The target is an RNA polymerase sigma-70 region 4 domain-containing protein from Oscillospiraceae.

Target sequence: MTPKEYLQQYGTAMRRIRAISDHLAELRAIAENLRTEDGHRVELDAAVANLVDTERKVSAEVAKLCKLETEIACTIDRMQEPYRTLLYERYINGKTWEQVAVSMNYSYVHVVHNLHPKALKTVRDLIAFNT

Starting nanobody, numbered sequentially along the chain: QVQLQESGGGLVQAGGSLRLSCAASGRIDSNYLMGWFRQAPGKEREFVAAVLLRDGSAYNADSVKGRFTISRDNAKNTVSLQMNSLKPEDTAVYYCAADRYPRGDDDEYIYWGQGTQVTVSS

Predicted structure:
């Protein structure tokens, strides 16, 4: 796994967590509507049981993704400036390289050809020790 | 849609100077990043210098800082690399490259020249 691929997992995990959370909210809304619309509760127990089973499975996935996000953020926090801020802005905050350059008051070419390659070299060393 | 042609390579004594030129043609404008890479035999291709055509901001790699200077001429769509105090370890094929600005997540430049040989004798 390249250092860039390692860092990009944060954004992928964030998007998956958001999608799963939206799905869970939809499932909970369905269960609430079944309770209010079906006053006689026919088949309600089976529908609720299916929704609980689904929530249990996706909650385990969410926990795994949160642990991954925490690990990546901790790796970035171990780095020295300006590399820590650069990686945070790019990979955690999701800024474009142009936005990173503006926010850190560097030229675009300095960011992409100097700072980023050096930051990735340090990440490579950090993830090689942990794997 | 962009073609790049390098010129100015050759043989030079250590301590000497060369000026490489890269002419860009096709659909190129100020929203391009242009730069120089080099590759010595048996080594990976190495970044040398780049300039953003829009504002002329530039970066020269640490290995050539103080000796090489990249510059642009937007009127001629030309980028030059002034190489001073040349060393035998600067011997390589030098490639001009161009990429759109702003760049996506792609680390590689899109357009490449054919390369020009620079040989520095001791």
């Amino acid at each position: 796994m390249t250092p860039k691929e390692y860092l990009q997992q944060y954004g992928t995990a964030m998007r998956r967590i958001r999608a799963i959370s939206d799905h869970l909210a939809e499932l909970r809304a369905i269960a609430e509507n079944l309770r209010t619309e079906d006053g006689h509760r026919v088949e309600l127990d089976a529908a609720v049981a299916n929704l609980v089973d689904t929530e249990r499975k996706v909650s385990a996935e969410v926990a795994k993704l949160c642990k991954l996000e925490t690990e990546i953020a901790c790796t970035i926090d171990r780095m020295q400036e300006p590399y820590r801020t650069l990686l945070y802005e790019r990979y955690i905050n999701g800024k474009t390289w142009e936005q990173v350059a503006v926010s850190m008051n560097y030229s675009y070419v300095h960011v992409v050809h100097n700072l980023h390659p050096k930051a990735l070299k340090t990440v490579r060393d950090l993830i090689a020790f942990n794997t | 849609q962009v073609q790049l042609q390098e010129s100015g390579g050759g043989l030079v004594q250590a301590g000497g100077s060369l000026r490489l030129s890269c002419a860009a043609s096709g659909r190129i404008d100020s929203n391009y990043l242009m730069g120089w890479f080099r590759q010595a035999p048996g080594k990976e291709r190495e970044f040398v210098a780049a300039v953003l055509l829009r504002d002329g901001s530039a970066y020269n790699a640490d290995s050539v800082k103080g000796r090489f200077t990249i510059s642009r001429d937007n009127a001629k769509n030309t980028v030059s690399l002034q190489m001073n105090s040349l060393k035998p370890e600067d011997t390589a094929v030098y490639y001009c490259a161009a990429d759109r600005y702003p760049r996506g997540d792609d680390d590689e430049y899109i357009y490449w020249g054919q390369g020009t040989q620079v040989t520095v004798s001791s």

All structures and effects on binding here are a model's predictions, not measurements.

## Mutant 1

Binder tyrosine 59 (CDR2) changes to glutamine, and in CDR3, aspartate 107 to glutamate and tyrosine 109 to asparagine. Tyr59 lies against target Val109, His113 and Asn114, hydrogen-bonding to the last. Asp107 pairs with target Lys4, and Tyr109 rests on and hydrogen-bonds to target His113.

These substitutions greatly weaken predicted binding. No reliable pose emerges, and the starting design remains the incumbent.

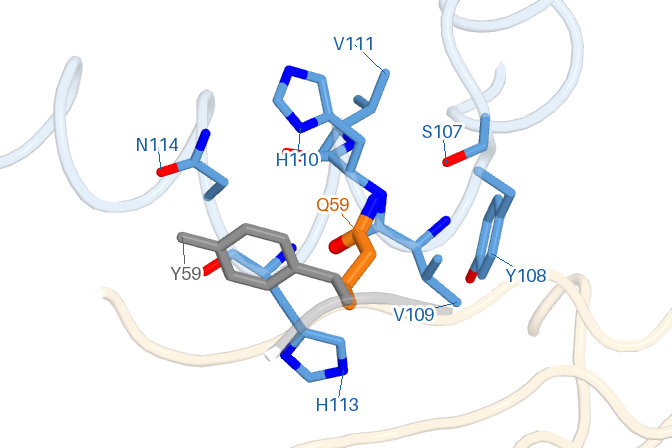
Tyrosine 59 to glutamine, overlaid on the earlier pose near target Val109, His113 and Asn114, with the old side chain gray, the new orange and target residues blue. Here and below, any dashes link polar atoms that lie close in one sampled model; only those that persist from model to model count as bonds in the text.

## Mutant 2

Binder tyrosine 101 (CDR3), which touches target Glu98 and Tyr108, changes to leucine.

What this does, basically, is leave predicted binding as it was, so the incumbent stays. Leucine keeps the Tyr108 contact, while both it and binder Pro102 lose Glu98. A nonpolar surface against Tyr108 seems sufficient.

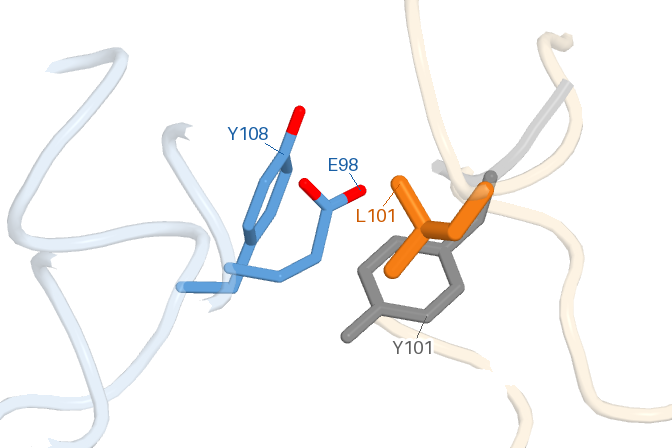
Tyrosine 101 to leucine, with target Glu98 and Tyr108.

## Mutant 3

Binder asparagine 31 (CDR1) changes to arginine, alanine 58 (CDR2) to serine and tyrosine 109 to isoleucine. Asn31 has no lasting contact, Ala58 grazes target Val109, and Tyr109 engages target His113.

The computed effect is strongly unfavorable, and the incumbent stays. The binder has no dependable placement. Losing Tyr109 is a suspect, though not isolated here.

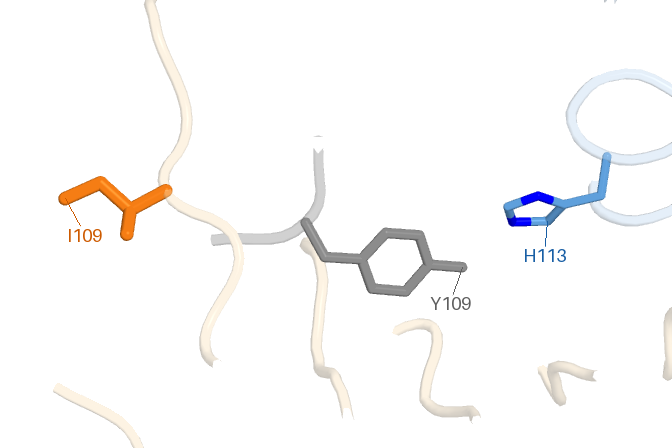
Tyrosine 109 to isoleucine, overlaid on the earlier pose beside target His113.

## Mutant 4

Binder tyrosine 109, the partner of target His113, changes to tryptophan.

This alone sharply weakens modelled binding and is dropped. No trustworthy pose forms. Aromatic character is apparently not enough, so tyrosine's shape or hydroxyl probably matters.

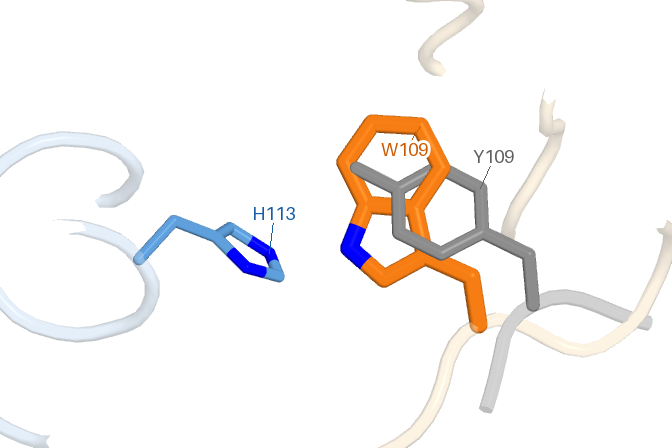
Tyrosine 109 to tryptophan, with target His113.

## Mutant 5

In the binder's CDR3, proline 102 changes to valine, arginine 103 to glycine and aspartate 107 to arginine. They touch target Glu98, Tyr108 and Lys4, respectively.

Together they reduce predicted binding, and the incumbent stays. Val102 only brushes target Glu98, Gly103 brushes Thr96 and Glu98, and Arg107 finds no steady partner. Lost packing, a looser loop and a reversed charge near Lys4 could each contribute.

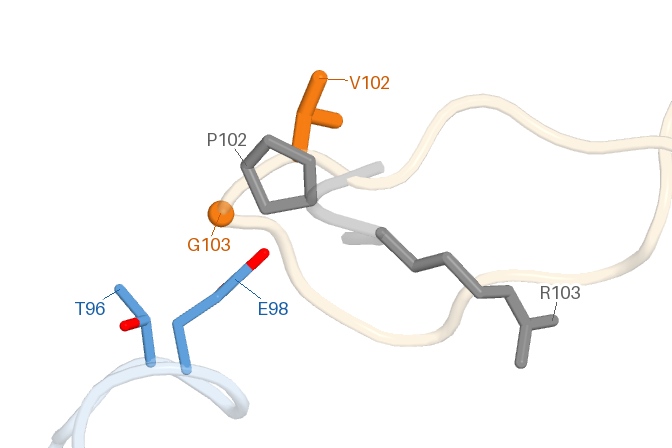
Arginine 103 to glycine and proline 102 to valine near target Thr96 and Glu98, with the old binder overlaid on the new pose.

## Mutant 6

Binder tyrosine 59, which spans target Val109, His113 and Asn114, changes to tryptophan.

The predicted effect is unfavorable, so the incumbent stays. Trp59 keeps only Val109, and the binder shifts. New contacts elsewhere come with the loss of others, including binder Asp62's salt bridge to target Lys118 and binder Tyr109's hydrogen bond to His113. The double ring is probably too bulky.

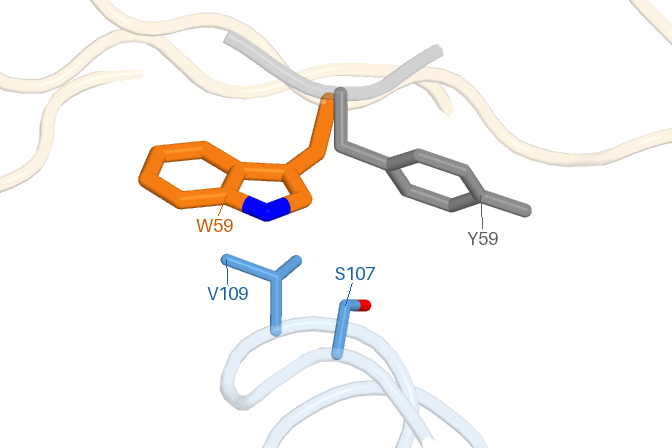
Tyrosine 59 to tryptophan near target Ser107 and Val109, with the old binder overlaid on the new pose.

## Mutant 7

Binder tyrosine 59 changes to leucine, tyrosine 101 to arginine and aspartate 107 to tyrosine. On the target, Tyr59 hydrogen-bonds to Asn114, Tyr101 touches Glu98 and Tyr108, and Asp107 pairs with Lys4.

The combination weakens computed binding and is dropped. Leu59 keeps the packing without the hydrogen bond, and Arg101 touches only Tyr108. Tyr107 leaves Lys4 for target Trp97, Val112 and His116, hydrogen-bonding to His116 and the Val112 backbone. These gains apparently fail to offset the losses.

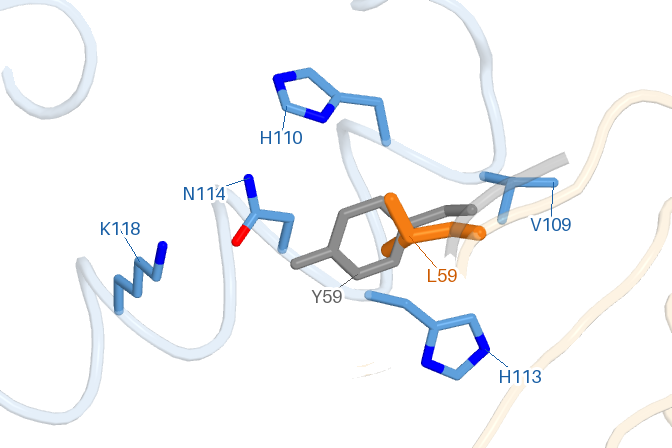
Tyrosine 59 to leucine, with target Val109, His110, His113, Asn114 and Lys118.

## Mutant 8

Binder tyrosine 59 changes to glutamate, tyrosine 101 to leucine and aspartate 106 (CDR3) to isoleucine. Tyr59 covers target Val109, His113 and Asn114, Tyr101 touches target Glu98 and Tyr108, and Asp106 has no stable contact.

The set boosts predicted binding and becomes the incumbent. Glu59 keeps tyrosine's partners and adds target His110, hydrogen-bonding to both His110 and Asn114. Leu101 holds Tyr108 as Glu98 contacts fall away, and Ile106 grazes target Trp97. A carboxylate plausibly suits this histidine-rich helix. Since Leu101 alone is neutral, Glu59 and Ile106 are the likelier contributors, but neither is isolated.

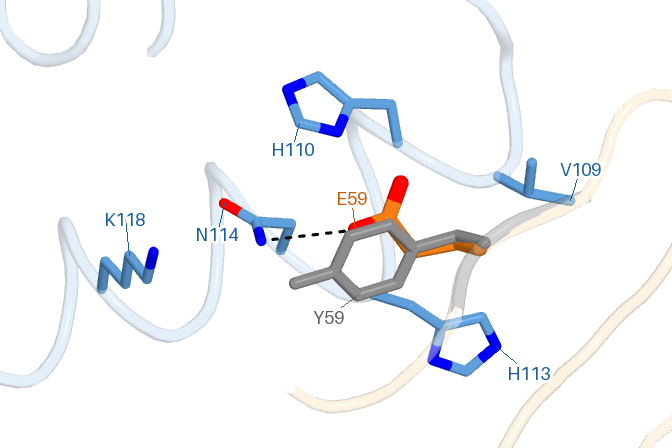
Tyrosine 59 to glutamate, with target Val109, His110, His113, Asn114 and Lys118.

## Mutant 9

Binder glycine 104 (CDR3), in marginal contact with target Arg90, changes to serine.

The modelled effect is unfavorable, and mutant 8 remains the incumbent. Serine grazes Arg90 too, so contacts offer no explanation. The loop may need glycine's backbone freedom.

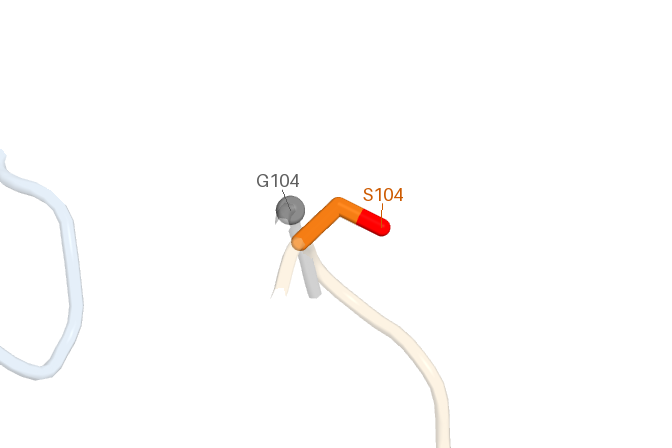
Glycine 104 to serine, with no target residue close enough to draw.

## Mutant 10

Binder leucine 101, which rests on target Tyr108, changes to phenylalanine.

This leaves predicted binding about as is, and the incumbent stays. Phe101 touches both Tyr108 and target Glu98, while binder Leu33 loses Tyr108. The position seems to accept aromatic and aliphatic packing equally.

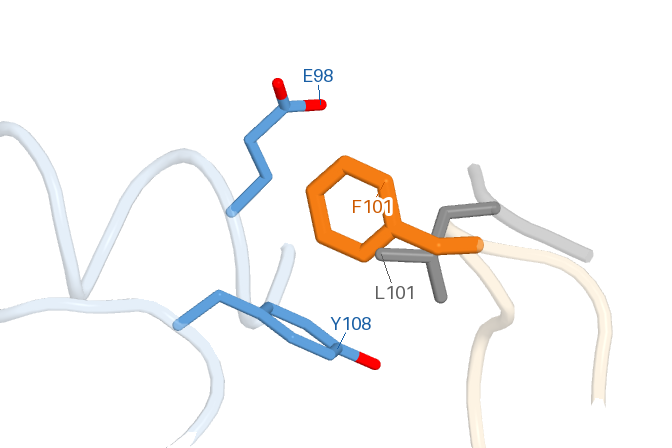
Leucine 101 to phenylalanine, with target Glu98 and Tyr108.

## Mutant 11

Binder leucine 52 (CDR2) changes to isoleucine, leucine 101 to lysine and aspartate 105 (CDR3) to threonine. Leu52 skims target Val109, Leu101 meets target Tyr108, and Asp105 forms a salt bridge with target Arg90.

Together they severely reduce computed binding and are dropped. The pose becomes uncertain. A charge in a nonpolar contact or the loss of an acid could be responsible.

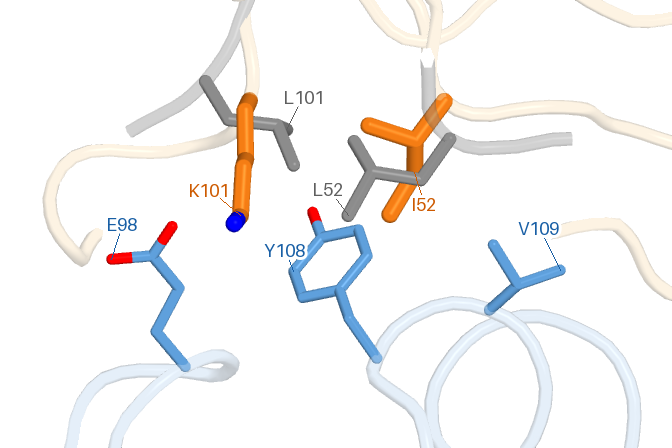
Leucine 101 to lysine and leucine 52 to isoleucine, with target Glu98, Tyr108 and Val109.

## Mutant 12

Binder tyrosine 109, still paired with target His113, changes to threonine.

The predicted effect is strongly unfavorable, and the incumbent stays. No credible pose results. Threonine has a hydroxyl but probably lacks the necessary reach and ring surface.

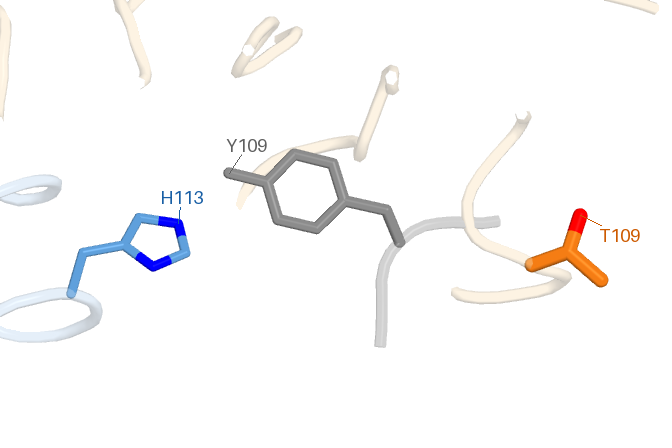
Tyrosine 109 to threonine, overlaid on the earlier pose beside target His113.

## Mutant 13

Binder glutamate 59 changes to phenylalanine, proline 102 to arginine and aspartate 105 to histidine. Glu59 hydrogen-bonds to target His110 and Asn114, Pro102 grazes target Glu98, and Asp105 pairs with target Arg90.

These weaken modelled binding, so the incumbent stays. In a different pose, Phe59 touches only target His113 and Asn114, Arg102 contacts and hydrogen-bonds to target Tyr106, and His105 has no regular partner. Removing both carboxylates may release the original orientation.

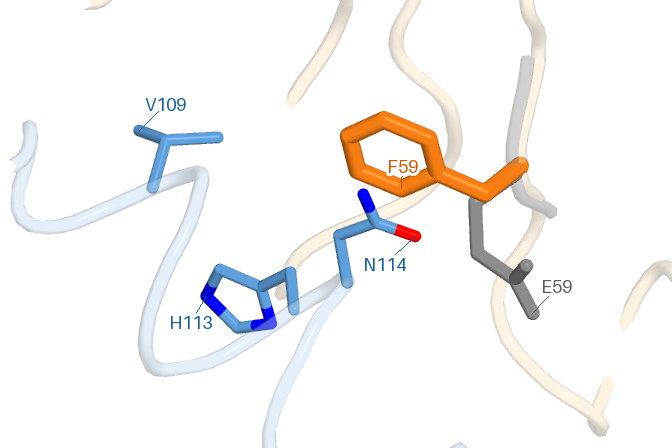
Glutamate 59 to phenylalanine near target Val109, His113 and Asn114, with the old binder overlaid on the new pose.

## Mutant 14

Binder isoleucine 110 (CDR3), which has no persistent target contact, changes to threonine.

What this does is boost predicted binding, making it the new incumbent. Thr110 also stays off the target, but binder Ile106 now settles against target Val112 and His116. The benefit is probably indirect, through the loop's shape.

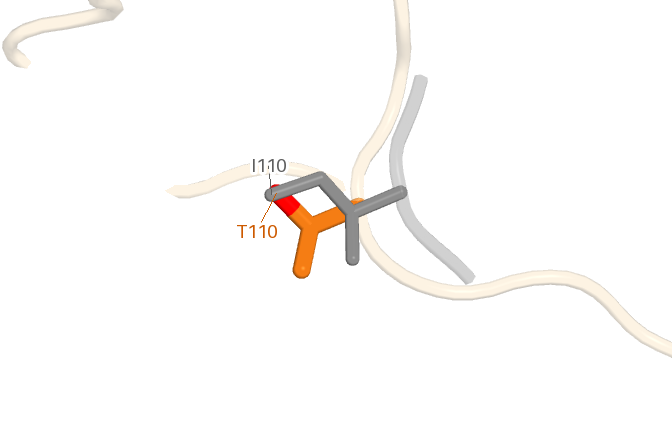
Isoleucine 110 to threonine, with no target residue close enough to draw.

## Mutant 15

Binder tyrosine 109, lying against and hydrogen-bonded to target His113, changes to glutamate.

The computed effect is strongly unfavorable, and the incumbent stays. Glu109 holds no contact and the binder shifts. Binder Phe47 moves from His113 to target Val109, and Glu59 loses its hydrogen bond to His110 while gaining one to target Ser107. Tyr109 appears to anchor the whole arrangement.

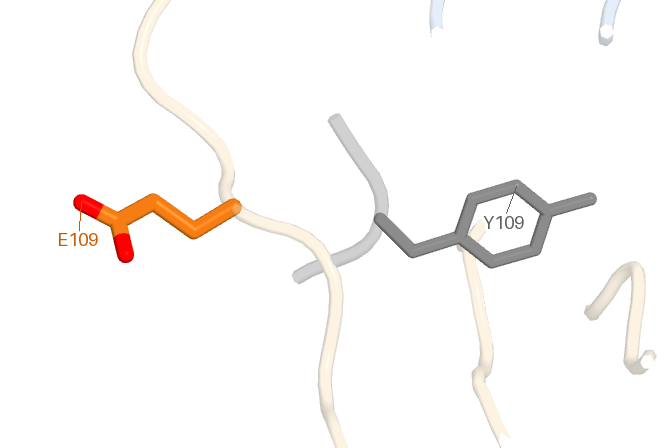
Tyrosine 109 to glutamate, with the old binder overlaid on the new pose and no target residue close enough to draw.

## What the target favors

Mutant 14 is the best design, carrying Glu59, Leu101, Ile106 and Thr110. Its predicted binding is far better than the starting design's, with moderate confidence in the interface.

Final sequence: QVQLQESGGGLVQAGGSLRLSCAASGRIDSNYLMGWFRQAPGKEREFVAAVLLRDGSAENADSVKGRFTISRDNAKNTVSLQMNSLKPEDTAVYYCAADRLPRGDIDEYTYWGQGTQVTVSS

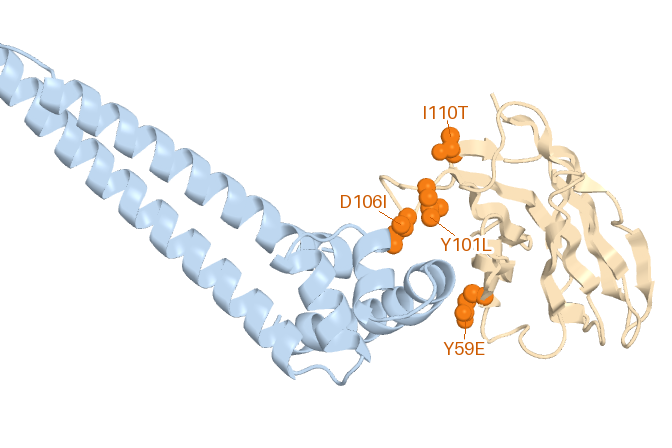
The final complex, with the target pale blue, the binder pale orange and substituted side chains as orange spheres.

The predictions favor a binder built around the target helix containing Tyr108 through Asn114. Above all, they favor tyrosine at binder position 109, which joins framework Phe47 against target His113. Glutamate at 59 appears to suit target His110 and Asn114. Leucine, phenylalanine or tyrosine serves at 101, meeting target Tyr108 alongside binder Leu33 and Arg103.

Binder Ile106 supplies nonpolar packing against target Trp97, Val112 and His116, apparently helped by threonine at 110. Acids complement the target's lysines: binder Asp62 pairs with Lys118, and Asp105 and Asp107 with Lys4 in the final model.

The predictions disfavor every tested replacement of binder Tyr109, tryptophan at 59 and serine at 104. Positive charge at 101 and removal of Asp105 or Asp107 also look risky, though these appear only in combinations.